# Changes to a nanobody directed at a WYL domain-containing protein

The site on this WYL domain-containing protein mixes leucines and tyrosines with acidic and basic side chains. A binder has to cover the nonpolar surfaces while supplying partners for the polar groups that it shields from water.

Target sequence: MYQKFVQAINQKKLVLLKFDSYEKGVISRTCVPFDFGPSRKYKDGQDRYHFYDLDSPSSNHNLSILPSQIIDIKILDKSFEPKNYVTWNPIRWFLKRDWGAYS

Starting nanobody (VHH): EVQLVESGGGLVQPGGSLRLSCAASGRISDIFGMGWYRQAPGKGRELVAGILVSDGSTGYADSVKGRFTISRDNAKNTLYLQMNSLRPEDTAVYYCAFKDIPSKAFREELFDYWGQGTLVTVSS

Modelled complex:
Amino acid sequence: MYQKFVQAINQKKLVLLKFDSYEKGVISRTCVPFDFGPSRKYKDGQDRYHFYDLDSPSSNHNLSILPSQIIDIKILDKSFEPKNYVTWNPIRWFLKRDWGAYS
Amino acid sequence: EVQLVESGGGLVQPGGSLRLSCAASGRISDIFGMGWYRQAPGKGRELVAGILVSDGSTGYADSVKGRFTISRDNAKNTLYLQMNSLRPEDTAVYYCAFKDIPSKAFREELFDYWGQGTLVTVSS
Repeated sequence: MYQKFVQAINQKKLVLLKFDSYEKGVISRTCVPFDFGPSRKYKDGQDRYHFYDLDSPSSNHNLSILPSQIIDIKILDKSFEPKNYVTWNPIRWFLKRDWGAYS
Repeated sequence: EVQLVESGGGLVQPGGSLRLSCAASGRISDIFGMGWYRQAPGKGRELVAGILVSDGSTGYADSVKGRFTISRDNAKNTLYLQMNSLRPEDTAVYYCAFKDIPSKAFREELFDYWGQGTLVTVSS
């Protein structure tokens, strides 16, 4: 799971994320893989997988998922450009990557 | 490999109607979503309407909602855009686009297959 996530970050590939949503049950979302580490939203100190959720029904595309919620991560044969999804500054990643100006 | 050919564009008066067609050929079995985009002179390309293959669900730009209808004919591999109550601001080149990525989103960057476009002019 973790190795596929890191691979997708390094290759700049979209992923198909299947997970157990507390509110919606088992669902799948097409995502940009962002990071792995603690969440600012959840104050429990636990590491989460962070994604940009392309399929979000709302304007909030941030998706932060506990490892225990993830059923599967499939790397898709479709690249993304970080500039289209990383819109904030400064950028602070837990996982190092070579995304050029968006590293 | 997918080839897309648009037709049905032309000159129409405000309040009129047009029906655009997009004939698809090639390897279409992997297509997940289809859409119509338009580009007015001096502007960026914008989504008009999209439809998902899996469940037929649709999305529309707010500016065309209630006036335009996207539909498809699976047997003929044809995508349609029915445009009613046309306005001068609908003047643009209209593009058919297909994607094979299993996303519900109609983001332009997810579409890899594009037609050459058909011009719609709405003029009094």

All structures and outcomes here were computed, so each difference in binding is a prediction and not a measurement. Numbering is sequential along each chain, not by an antibody scheme.

The starting nanobody, which was the initial running best, met the target through its CDR3 loop. Each design was built on the running best and compared with it. Changes always refer to the nanobody.

## E109D

E109D left predicted binding about the same and was not kept. E109 had hydrogen-bonded to target Y85 and, through backbone, to target K78, whereas the shorter aspartate only grazed target Y52. New contacts from binder S103, A105 and R107 to target D53–D55 may have compensated.

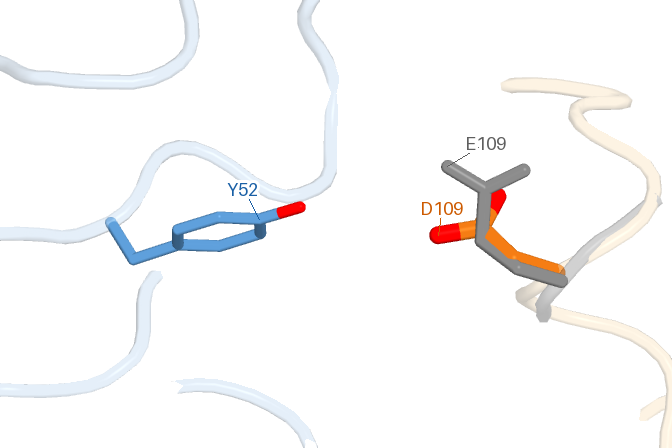
E109D near target Y52, with the old binder superposed on the new pose, the old side chain gray, the new one orange and the target blue. The close-ups each come from a single predicted structure, whose polar contacts are dashed; the text goes by what most predictions agree on, which may be fewer bonds.

## P102K/R107L

The calculation strongly disfavored P102K/R107L. P102 had rested against target L76 and made a backbone hydrogen bond to target T30, while R107 had hydrogen-bonded to target Y52 and lain against L54. No reliable complex emerged, and either the lost proline rigidity or the lost guanidinium group could have been responsible.

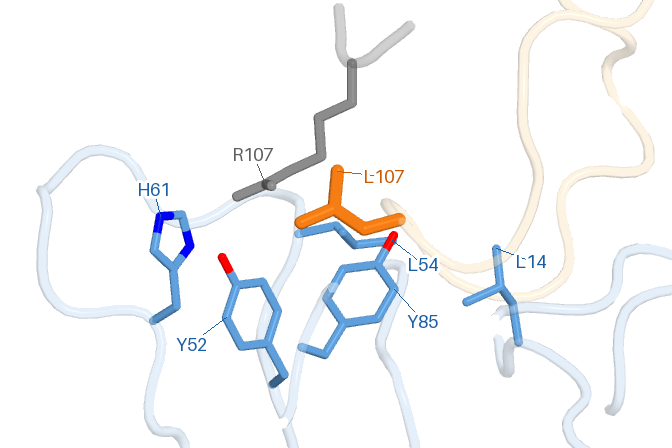
R107L, overlaid on the earlier pose, with target Y52, L54 and Y85.

## R107E

R107E was predicted to bind much more weakly, and its placement on the target was uncertain. Glutamate is shorter and oppositely charged, and cannot donate a hydrogen bond, so it probably could not replace arginine beside target Y52.

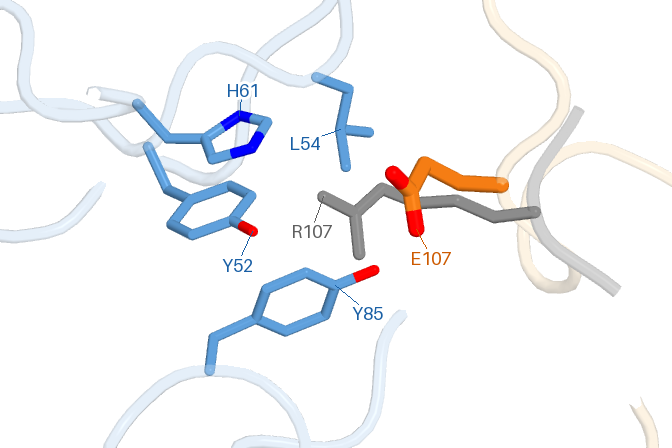
R107E with target Y52, L54, H61 and Y85.

## P102L

P102L was heavily disfavored by the calculation, which found no dependable binding mode. Leucine is nonpolar enough for target L76, so its bulk or its freer backbone was the likelier problem. Proline may have held the loop in shape for the bond to target T30.

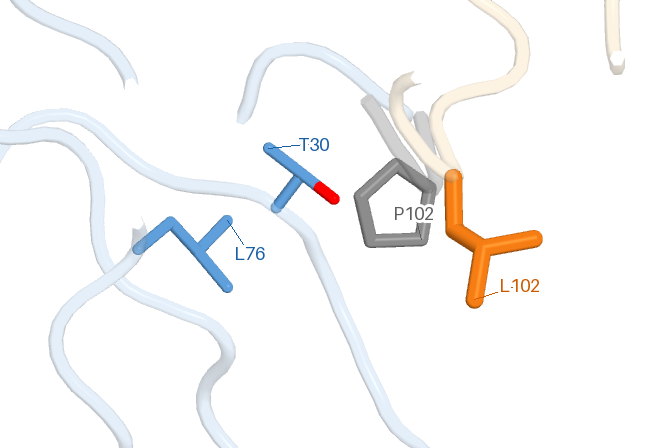
P102L beside target T30 and L76.

## S103T

S103T was predicted to bind more tightly and became the running best. Like serine, threonine lay against target T30 and hydrogen-bonded to target D55. Elsewhere, binder R107 gained a hydrogen bond to the backbone of target N84 and packing against Y85, both in a helix. The β-branched side chain may have steadied the loop.

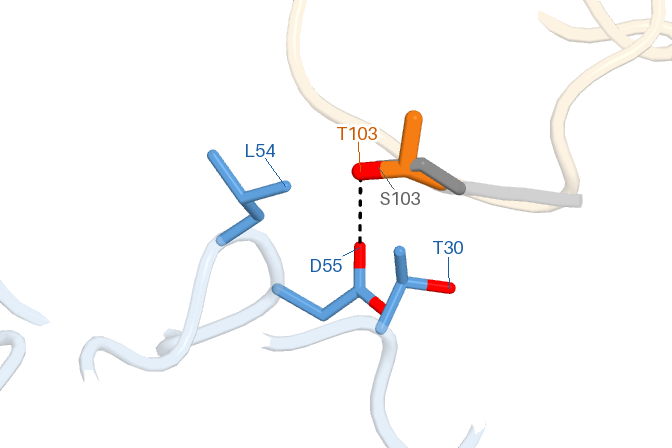
S103T with target T30, L54 and D55.

## K104R/R107T

Predicted binding was far weaker with K104R/R107T, and no trustworthy pose was obtained. K104 had bonded to target D55 through backbone, which arginine could in principle preserve. Threonine, however, seemed too short to span target Y52, N84 and Y85 as R107 had.

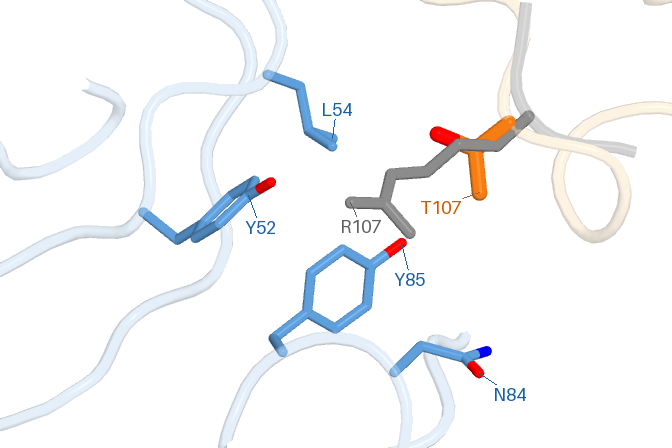
R107T with target Y52, L54, N84 and Y85.

## R107T

Alone, R107T was disfavored by the calculation, though less severely. Threonine lost the hydrogen bonds to target Y52 and N84 and only brushed Y85. A new bond from binder E109 to the backbone of target E81 did not make up the loss. The milder outcome suggested that K104R had added to the preceding penalty.

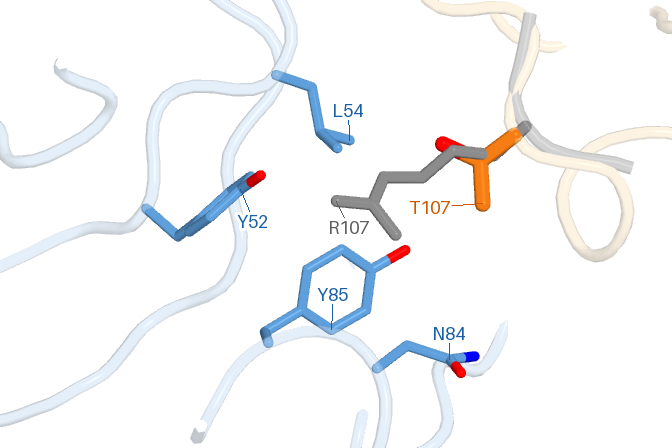
R107T among target Y52, L54, N84 and Y85.

## E109D with T103 present

In this background the calculation favored E109D, and it was carried forward. Aspartate kept the backbone bond to target K78 and the hydrogen bond to Y85, and now also packed against Y85. Binder L110 came to rest on target L54. The shorter acid may have let the loop sit closer, a benefit that apparently depended on T103.

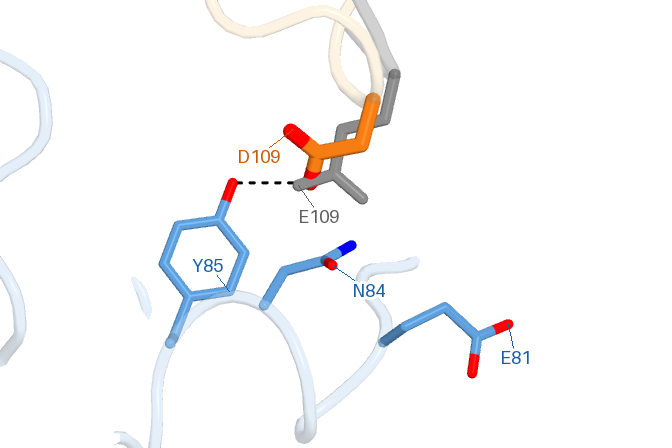
E109D with target E81, N84 and Y85.

## K99F/A105S

K99F/A105S was predicted to bind more tightly, and both changes joined the running best. Neither lysine nor phenylalanine at CDR3 position 99 touched the target consistently, and serine at 105 lay against target L54 as alanine had. The contacts did not explain the gain, and neither change could be credited alone.

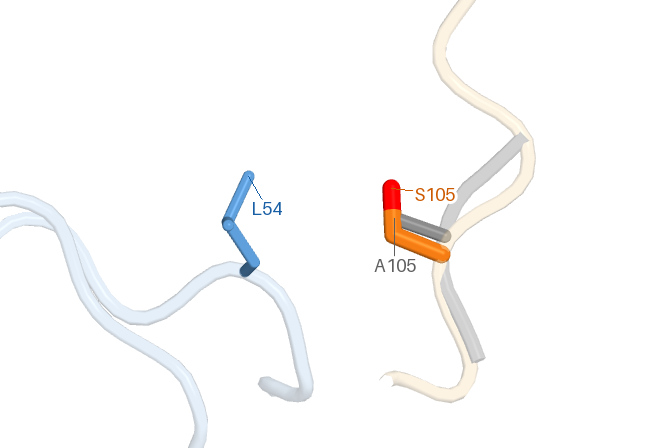
A105S beside target L54.

## S105W/R107I

S105W/R107I was sharply disfavored, and the calculation could not place it reliably. Tryptophan put a large ring where a small residue had met target L54. Isoleucine had no side-chain donor for the bonds that R107 now made to target Y52, N84 and Y85. Either could have disrupted the fit.

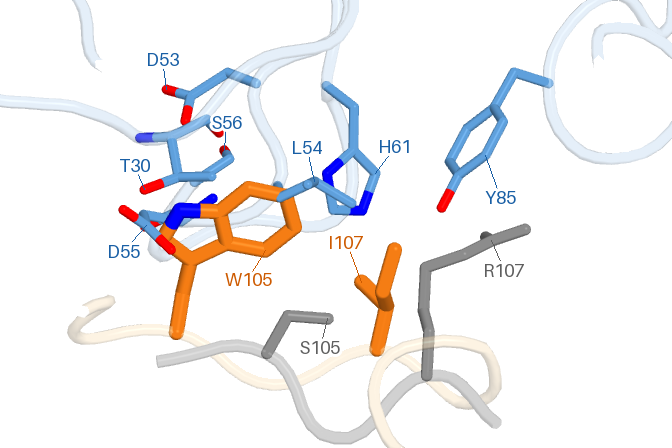
S105W/R107I, overlaid on the earlier pose, with target L54, D55 and Y85.

## D109G/D112K

Much weaker binding was predicted for D109G/D112K, with no well-defined complex. Glycine removed the side chain that had engaged target Y85. D112 had formed a salt bridge with target K78, so lysine there probably turned attraction into repulsion. The two effects were not separated.

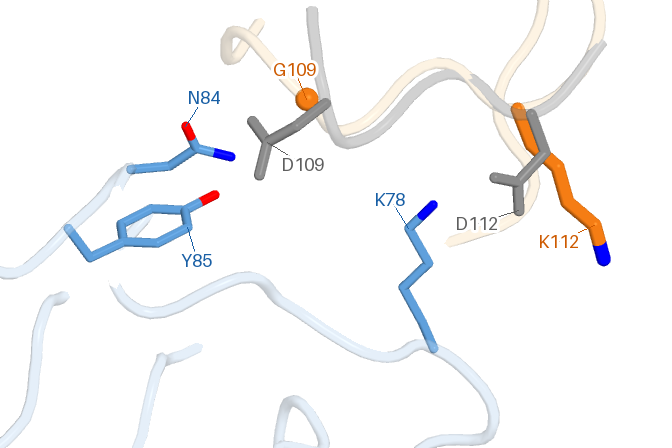
D109G/D112K, overlaid on the earlier pose, with target K78, N84 and Y85.

## I101G

The calculation disfavored I101G by a wide margin and settled on no credible pose. I101 had packed against target K78, whose side chain is largely hydrocarbon. Glycine offered no such cover and may also have loosened the loop.

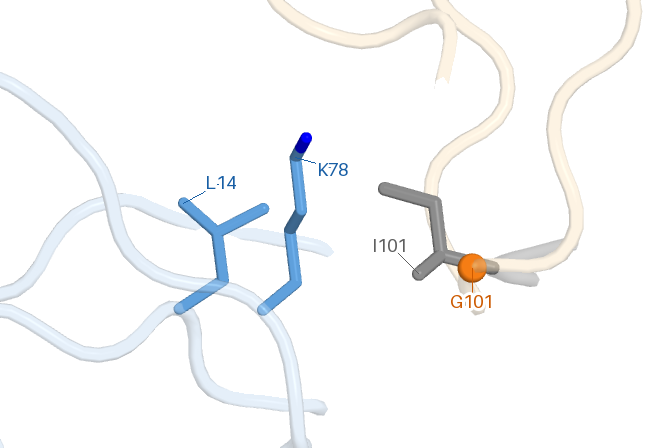
I101G, overlaid on the earlier pose, with target L14 and K78.

## L110R

L110R was predicted to bind far more weakly, and its position on the target was unresolved. L110 had made a leucine-to-leucine contact with target L54. Arginine presumably brought a charge onto that nonpolar patch, not far from the positive target K78.

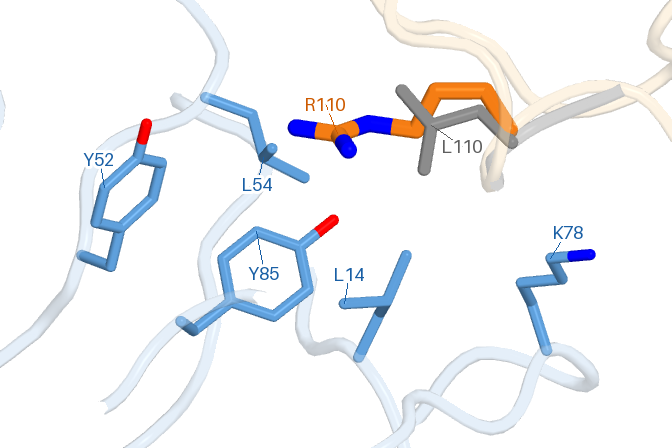
L110R, overlaid on the earlier pose, with target L14, L54 and K78.

## S105F/L110F

S105F/L110F was strongly disfavored by the calculation and yielded no convincing complex. Both original residues had touched target L54. Phenylalanine suits a leucine chemically, so crowding by one or both rings was a plausible cause.

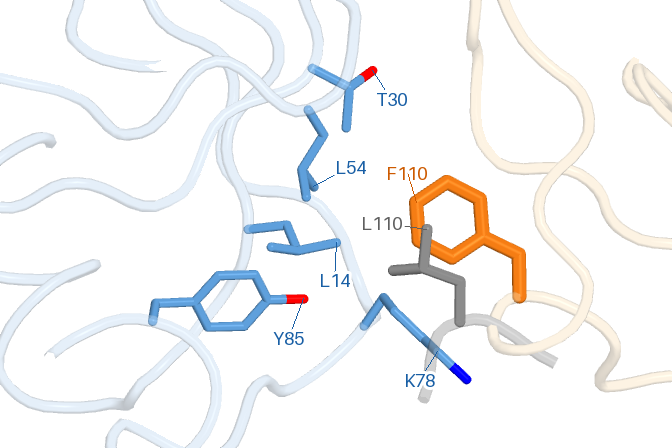
L110F with target L14, L54, K78 and Y85.

## S105Q/D109Y

With S105Q/D109Y, predicted binding was much weaker and the pose indeterminate. Glutamine enlarged the residue next to target L54, and tyrosine replaced the compact acid bonded to target Y85. Both added bulk at close contacts, and their shares of the penalty remained unknown.

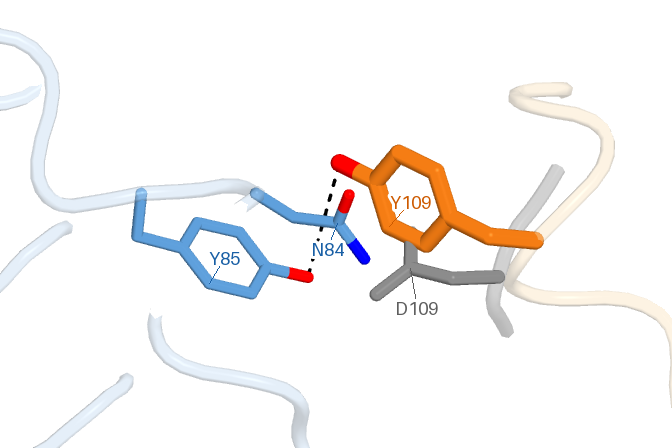
D109Y beside target N84 and Y85.

## T103S

The reversion T103S was predicted to bind more weakly. Serine retained the contacts with target T30 and D55, but binder L110 no longer packed against target L54. This supported the inference that threonine's methyl group helped organize the wider loop.

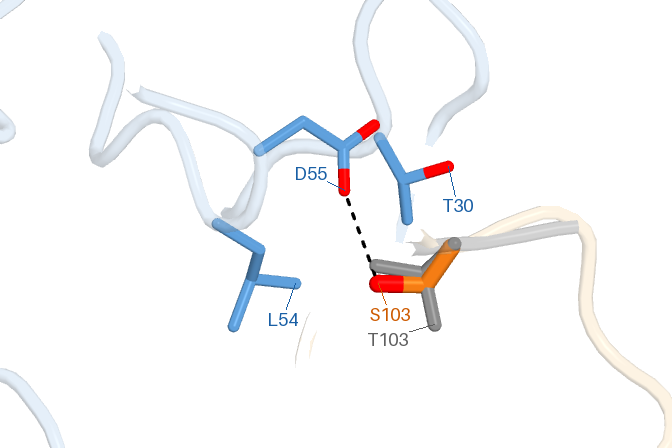
T103S with target T30, L54 and D55.

## D109F

The calculation heavily disfavored D109F and gave no reliable arrangement of the chains. Phenylalanine might have stacked on target Y85, but could not accept its hydrogen bond. Together with the glycine and tyrosine variants, this pointed to a preference for an acid here.

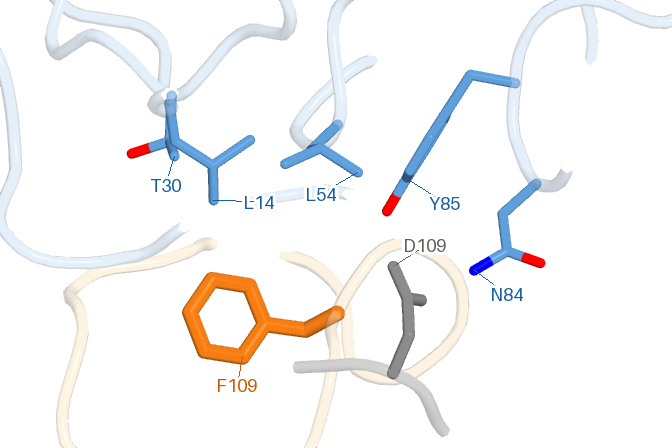
D109F, overlaid on the earlier pose, with target L54, N84 and Y85.

## I28T

I28T made no appreciable difference to predicted binding and was not retained. Neither side chain at this CDR1 position made lasting contact with the target, which probably explained the tolerance.

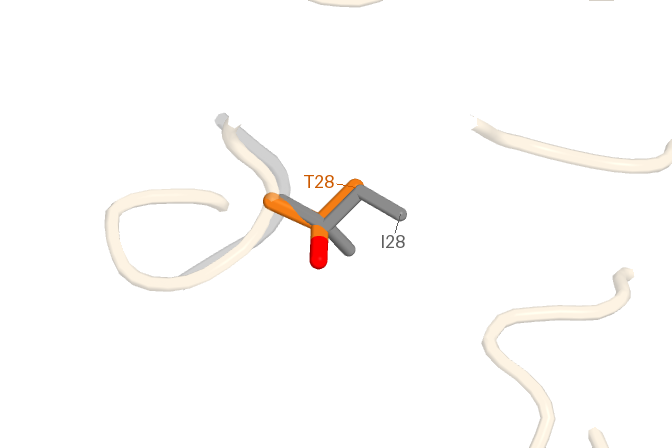
I28T, with no target residue close enough to be drawn.

## The final design

The best design overall carried K99F/S103T/A105S/E109D. It was predicted to bind much more tightly than the starting nanobody, through a confidently modelled CDR3 interface.

Final sequence: EVQLVESGGGLVQPGGSLRLSCAASGRISDIFGMGWYRQAPGKGRELVAGILVSDGSTGYADSVKGRFTISRDNAKNTLYLQMNSLRPEDTAVYYCAFFDIPTKSFREDLFDYWGQGTLVTVSS

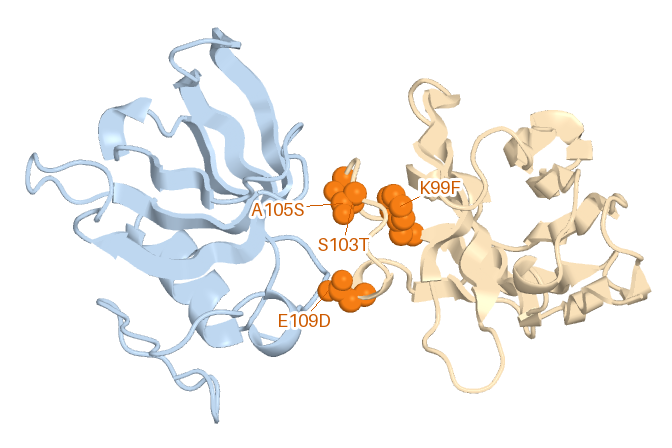
The final complex, with the target pale blue, the binder pale orange and the changed side chains as orange spheres.

## What the predictions favored at this site

The predictions favored a long, basic hydrogen-bond donor at binder position 107, where arginine linked target Y52, N84 and Y85. They also favored a short acid at 109 against target Y85, given threonine at 103 against target T30 and D55. Proline at 102 met target T30 and L76, and aliphatic I101 and L110 covered target K78 and L54. The best design also kept an acid at 112 for target K78, lysine at 104 and a small residue at 105, although these three positions were changed only alongside others.

The changes to avoid were replacing R107 or P102, stripping the side chain from 101, putting a positive charge at 110 and placing an aromatic ring at 109. Bulk at 105, arginine at 104 and charge reversal at 112 were suspect on less direct evidence. Overall, the calculation favored small adjustments that preserved the loop's polar contacts.